The starting design was an antibody Fv set against a ribosome-associated protein from Geobacteraceae.

Target: MKIDTDYIKLDSFLKMVDVASSGGEAKVLIATGAVRVNGAEEKRRGRKLYPGDRVDAAGETFLVEGPSHGEADVP

Starting design: VH: QVQLQQSAAELARPGASVKMSCKASGYTFTSYYIHWIKQRPGQGLEWIGYIVPGNDYTEYNQKFRDKTTLTADKSSSTAYMQLSSLTSEDSAVYYCARSYDGGDVGDYWGQGTLVTVSA VL: QAVVTQESALTTSPGETVTLTCRSSTGAVDEDDYANWVQEKPDHLFTGLIGGTSDRVPGVPARFSGSLIGDKAALTITGAQTEDEAIYFCALRYKGVWVFGGGTKLTVL

The two are predicted to dock like this:
Amino acid sequence: MKIDTDYIKLDSFLKMVDVASSGGEAKVLIATGAVRVNGAEEKRRGRKLYPGDRVDAAGETFLVEGPSHGEADVP
Amino acid sequence: QVQLQQSAAELARPGASVKMSCKASGYTFTSYYIHWIKQRPGQGLEWIGYIVPGNDYTEYNQKFRDKTTLTADKSSSTAYMQLSSLTSEDSAVYYCARSYDGGDVGDYWGQGTLVTVSA
Amino acid sequence: QAVVTQESALTTSPGETVTLTCRSSTGAVDEDDYANWVQEKPDHLFTGLIGGTSDRVPGVPARFSGSLIGDKAALTITGAQTEDEAIYFCALRYKGVWVFGGGTKLTVL
Repeated sequence: MKIDTDYIKLDSFLKMVDVASSGGEAKVLIATGAVRVNGAEEKRRGRKLYPGDRVDAAGETFLVEGPSHGEADVP
Repeated sequence: QVQLQQSAAELARPGASVKMSCKASGYTFTSYYIHWIKQRPGQGLEWIGYIVPGNDYTEYNQKFRDKTTLTADKSSSTAYMQLSSLTSEDSAVYYCARSYDGGDVGDYWGQGTLVTVSA
Repeated sequence: QAVVTQESALTTSPGETVTLTCRSSTGAVDEDDYANWVQEKPDHLFTGLIGGTSDRVPGVPARFSGSLIGDKAALTITGAQTEDEAIYFCALRYKGVWVFGGGTKLTVL
């Protein structure tokens, strides 16, 4: 999932990837230990995610990608 | 205890390539970033980029994008940096450093690999 | 291009408090610049001291503290010791790219 900024907060990311429909839902999911970042349980909804971070939630894995990370468009 | 052990010094000719290693121990290799930093005498430190060994994701300082290739081998807990098309400007000590958070540049650093490019 | 500027050299004495500064050419340094401080001792021995402006790396002595002072990031050594003689680099994160300062040579006499 590509982000337009230097980082995104975990609760915002879960909304962006449609794992949570609201900030309240994201907060609950994170607080209950259902979310992992880079293989470790994360309970901080304000955890900053940077390009290259992995988020495991809802049985899926999502990659945080930077706006221009060097995968050139191959014409 | 955390350790980053870097490969031995390299002596190379202009136009060649070198590949150096950074072997991690004492922590979960796939949960941390590995940064690479260049130090030339009188030039200070320059950040080259990082790799996330858990998924091979890389970010480069644009200055070094065409010079460097970052890779990792999870099975050996080793990160690699290759320098291509060597010139005298590439003579430096190169460090690897780990960080847990993308807002940090490194808590533990390797001992450095000296690269000397000489005709 | 961002330029990060540090004092070239500072001299202090054992027991004194000394403050090293880190300035950005792009403006005032704040929490979103992620000031990091790294120590280099002889024979290229690098150790991280401070991340995220003020977060001390575990195991780093409590005499090292990071802060924002005015428009600059600062590393303060409260009660300097002779083993603190080293070169200290700051790094700022600008648009996903880390930029190091030129380093401050601290002499403790």

Numbering runs sequentially along each chain; binder residues are marked VH or VL, and unmarked residues are the target's. All structures and outcomes here were computed, not measured.

CDR-H2 lay across P51 and G52, with VH Y57 reaching the segment from L63 to H69. VH S31 and VH Y33 hydrogen-bonded to N38 and D53, respectively. VL Y34 and VL R93 both met Y50, and the arginine formed a salt bridge with D6.

## Variant 1: VH 57

The swap was Y to N at VH position 57, where tyrosine packed against P51, G52, L63, E65 and H69 and hydrogen-bonded to the G66 backbone. The model suggested far lower affinity. No reliable pose emerged; asparagine was probably too short to span this surface.

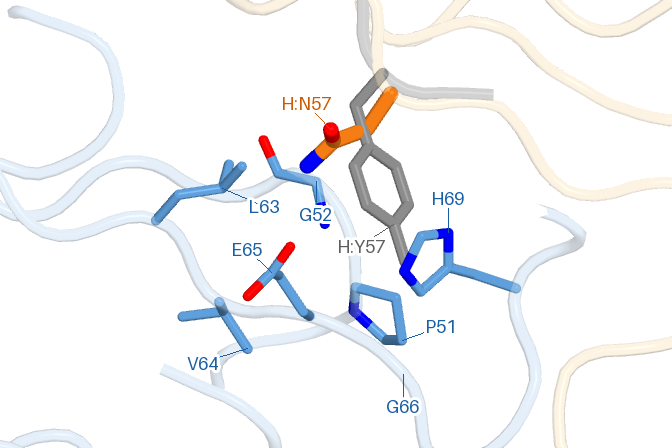
Y to N at VH 57, overlaid on the earlier pose near P51, L63 and G66, with the old side chain gray, the new orange and target residues blue. These views use one predicted model apiece and draw its polar contacts as dashes; the text follows the consensus of the predictions, so the two can differ.

## Variant 2: VH 55 and 103

N to L at VH position 55 accompanied G to Y at VH 103. The asparagine had bonded to the G52 backbone and touched R54; the glycine grazed Y50. The predicted verdict was a severely impaired binder. The complex could not be placed confidently, and neither swap could be singled out.

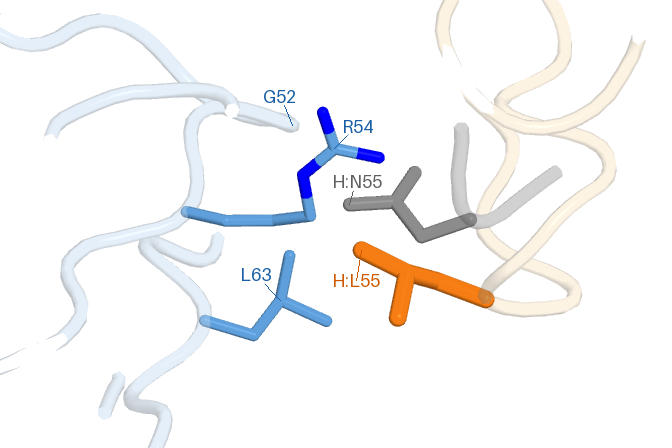
N to L at VH 55, with G52, R54 and L63.

## Variant 3: VH 59 and VL 97

E to W at VH position 59, which touched P51, came with V to L at VL 97, which lacked lasting contacts. Predicted affinity went up, and this became the working design. Tryptophan covered P51, G66, P67 and G70 to A72, leucine reached A72 and V74, and the VH Y60 backbone bonded to A72. Together, the larger nonpolar side chains probably buried more of this loop.

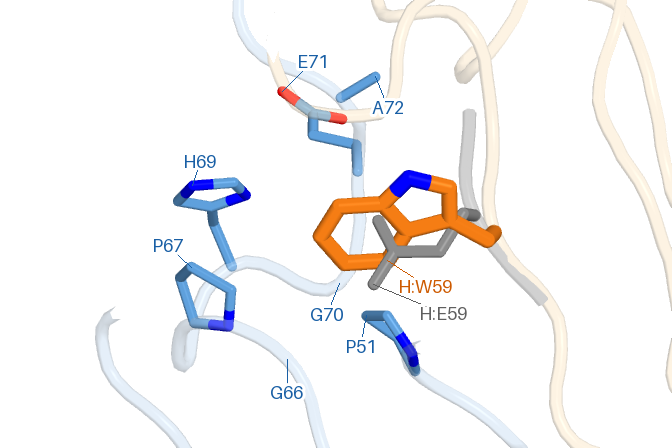
E to W at VH 59, with P51, G66, P67 and G70 to A72.

## Variant 4: VH 100

The swap was Y to T at VH position 100, which brushed V37, A40 and R47. The variant was predicted to underperform the working design. Threonine made no persistent contact, suggesting that the ring's light touch, or its support of CDR-H3, mattered.

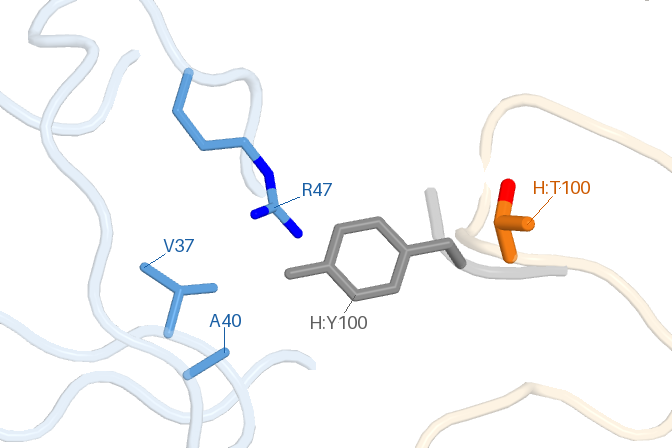
Y to T at VH 100, with V37, A40 and R47.

## Variant 5: VH 31 and 55

S to Y at VH position 31 joined N to Y at VH 55, replacing residues bonded to the backbones of N38 and G52, respectively. Modelled binding declined. VH Y31 only skimmed R54, while VH Y55 lay against R54, T61 and L63. Both bonds disappeared and the pose shifted, perhaps to accommodate the added bulk.

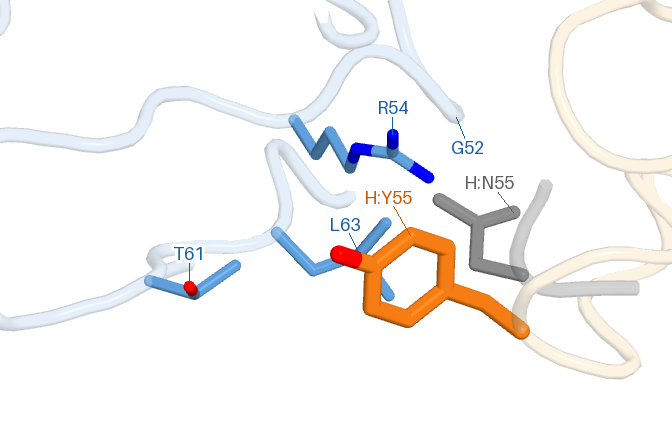
N to Y at VH 55, with G52, R54, T61 and L63.

## Variant 6: VH 31 and VL 55

S to Y at VH position 31, the partner of N38, was paired with D to N at VL 55, which had no regular partner. The model left affinity about where it was. Tyrosine packed against G39 and A40 and bonded to the G39 backbone, apparently a fair exchange; VL N55 stayed unengaged.

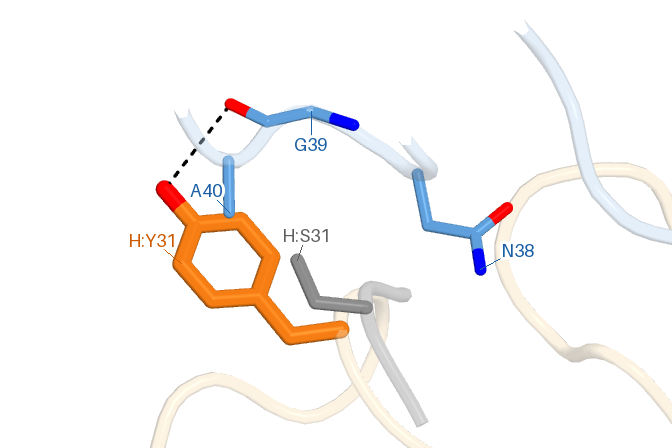
S to Y at VH 31, with N38, G39 and A40.

## Variant 7: VH 102 and VL 93

G to I at VH position 102 accompanied R to Y at VL 93. The glycine had grazed Y50, while the arginine packed against it and paired with D6. The computed verdict was a much weaker binder. No dependable pose was found; losing the charge pair or crowding Y50 could each have been responsible.

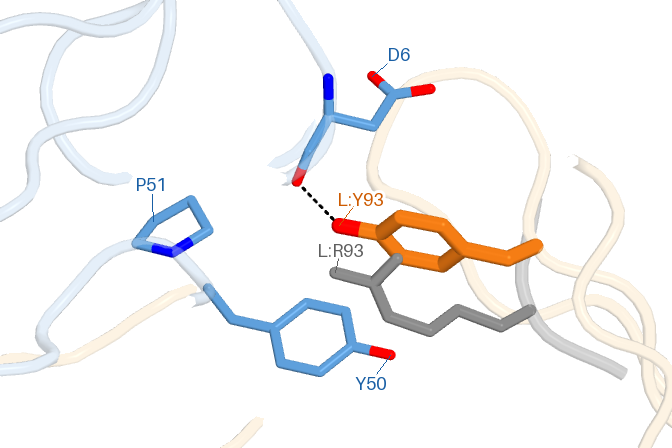
R to Y at VL 93, with D6, Y50 and P51.

## Variant 8: VH 31, VH 55 and VL 94

The swaps were S to Y at VH position 31, N to S at VH 55 and Y to E at VL 94, whose old residues contacted N38, G52 and P75, respectively. Predicted affinity rose, and all three entered the working design. VH Y31 rested on G39 and A40, VH S55 kept the G52 bond, and VL E94 disengaged. VH D101 also gained contact with Y50. Serine may have offered the same bond with less bulk, though its contribution was not isolated.

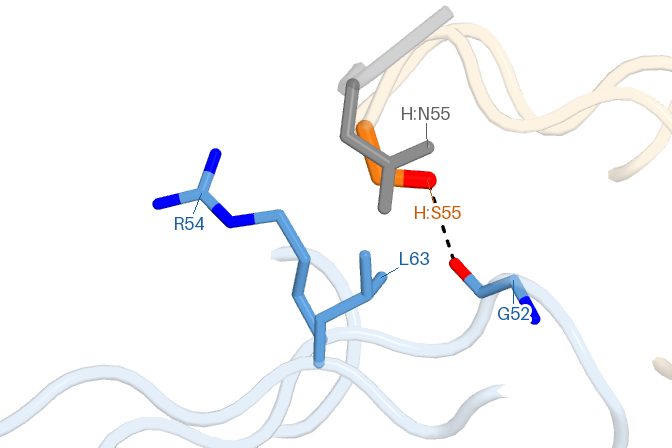
N to S at VH 55, with G52, R54 and L63.

## Variant 9: VH 55, 57 and 102

This variant combined S to N at VH position 55, Y to F at VH 57 and G to D at VH 102. The old residues had bonded to G52, spanned P51 to H69 and brushed Y50, respectively. It was predicted to fall far short of the working design. Asparagine retained the G52 bond and aspartate paired with R44, but phenylalanine, lacking a hydroxyl, lost G66 and held only P51 and G52. The VL R93 bridge to D6 also broke, and either loss might have contributed.

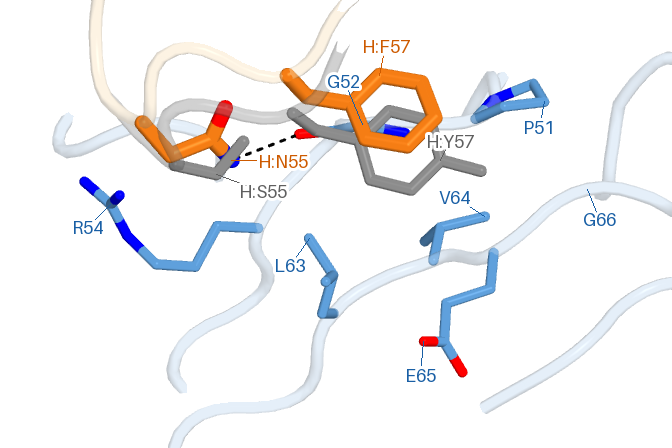
Y to F at VH 57 and S to N at VH 55, with P51, G52 and G66.

## Variant 10: VH 54 and VL 35

G to E at VH position 54, whose backbone bonded to R54, came with A to V at VL 35, which had no stable contact. Modelled binding improved, and both were carried forward. Glutamate packed against N38 and R54 and formed a salt bridge with the latter. Since valine remained unengaged, charge pairing was the likelier explanation.

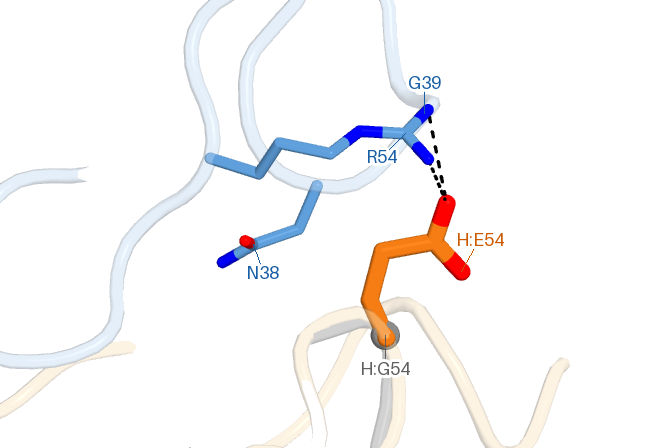
G to E at VH 54, with N38, G39 and R54.

## Variant 11: VH 32, VH 100 and VL 30

The swaps were Y to H at VH position 32, Y to T at VH 100 and D to E at VL 30. Only VH Y100 had touched the target, lightly, at A40, R44 and R47. The model suggested lower affinity. Threonine merely grazed R47 and the others remained unengaged, consistent with variant 4.

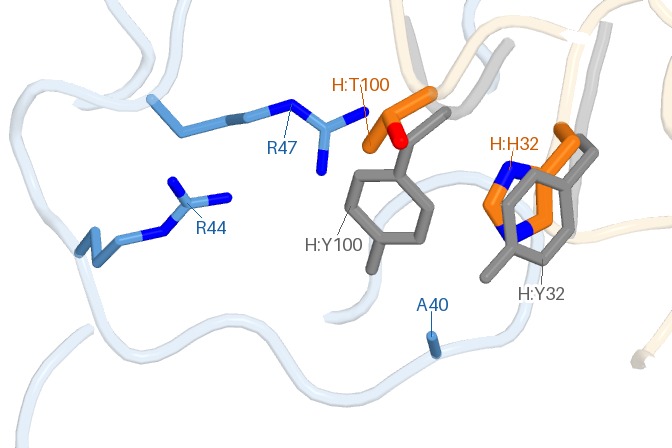
Y to T at VH 100 and Y to H at VH 32, with A40, R44 and R47.

## Variant 12: VH 55

The lone swap was S to Y at VH position 55, the hydrogen-bond partner of G52. The predicted verdict was a greatly impaired binder. Tyrosine traded that bond for packing against R54 and L63, and VH Y31 lost G39 and A40. A large ring here probably disturbed the neighbouring loop's fit.

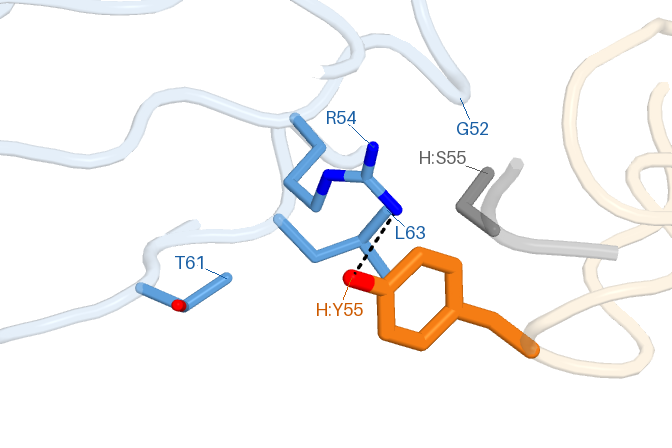
S to Y at VH 55, with G52, R54 and L63.

## Variant 13: VH 100 and 104

Y to T at VH position 100, which skimmed A40, R44 and R47, joined D to S at VH 104, which held no steady contact. Computed affinity went down. Neither replacement engaged the target, and VH Y33 lost Y50. The result again suggested a role for the ring at VH 100.

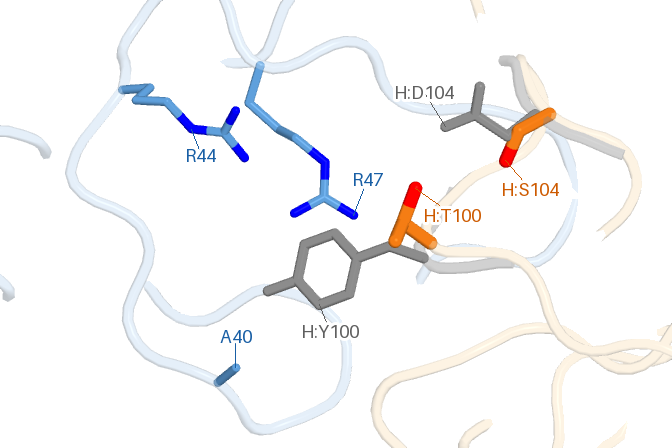
Y to T at VH 100 and D to S at VH 104, with A40, R44 and R47.

## Variant 14: VH 33, VH 57 and VL 34

The swaps were Y to F at VH position 33, Y to R at VH 57 and Y to P at VL 34. These tyrosines had hydrogen-bonded to D53, to G66, and to K48 and Y50, respectively. The variant was predicted to trail the working design badly. All those bonds vanished, the pose moved, and VH E54 lost its salt bridge. A new bridge from VH R57 to E65 apparently could not compensate.

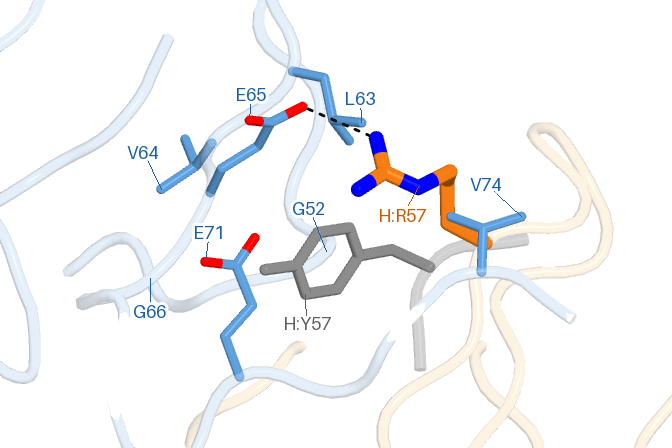
Y to R at VH 57, with G52, L63, E65 and G66.

## Variant 15: VL 34

The swap was Y to F at VL position 34, which packed against Y7 and Y50 and bonded to K48 and Y50. Predicted binding improved, making this the working design. Phenylalanine packed against Y7 and K48 without hydrogen bonds. The contacts did not explain the gain, although the hydroxyl may have been costly to bury.

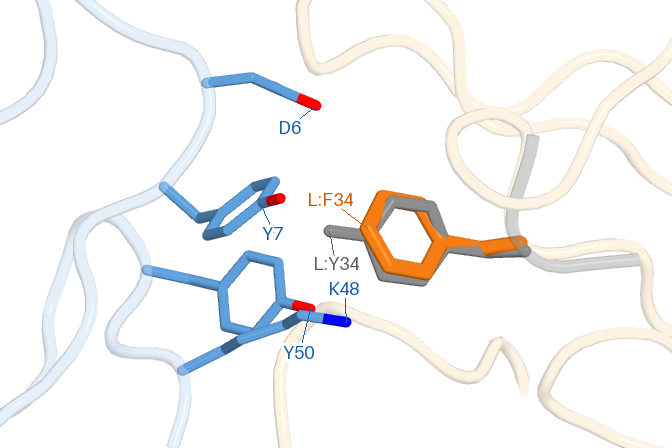
Y to F at VL 34, with Y7, K48 and Y50.

## Variant 16: VH 31, VH 57 and VL 95

Y to H at VH positions 31 and 57 accompanied K to V at VL 95. The first tyrosine had covered G39 and A40, the second stretched from P51 to G66, and the lysine brushed D6, A72 and D73. The model suggested far lower affinity. VH H31 kept its contacts and VL V95 grazed D6, but VH H57 held only P51 and G52, and the pose shifted. Its shorter reach was a plausible cause.

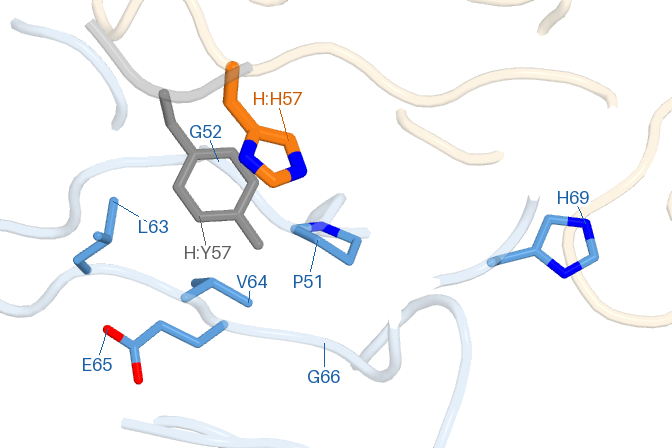
Y to H at VH 57, with P51, G52, L63 and G66.

## What the predictions favored

Variant 15 was the best overall, with a confidently modelled interface and predicted binding far above the start.

Final design: VH: QVQLQQSAAELARPGASVKMSCKASGYTFTYYYIHWIKQRPGQGLEWIGYIVPESDYTWYNQKFRDKTTLTADKSSSTAYMQLSSLTSEDSAVYYCARSYDGGDVGDYWGQGTLVTVSA VL: QAVVTQESALTTSPGETVTLTCRSSTGAVDEDDFVNWVQEKPDHLFTGLIGGTSDRVPGVPARFSGSLIGDKAALTITGAQTEDEAIYFCALREKGLWVFGGGTKLTVL

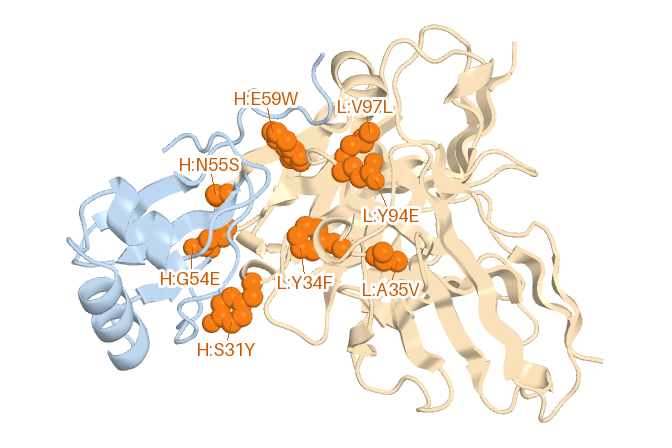
The final complex, with the target pale blue, the binder pale orange and the changed side chains as orange spheres.

The predictions favored an interface centred on CDR-H2: tyrosine at VH 57 spanning P51 to G66, tryptophan at VH 59 beside leucine at VL 97 covering the loop around A72, a small hydrogen-bond donor at VH 55 facing G52, and glutamate at VH 54 opposite R54. Around it, they favored phenylalanine at VL 34 and tyrosine at VH 100, and retained VL R93 for D6 and VH Y33 for D53. Tyrosine at VH 31 was tolerated, while the retained VL V35 and VL E94 had no demonstrated role.

The changes to avoid were replacing VH Y57, adding bulk at VH 55 and shrinking VH Y100 to threonine. Replacing the glycines at VH 102 and 103 also looked unfavorable in the models, though it was tested only alongside other swaps.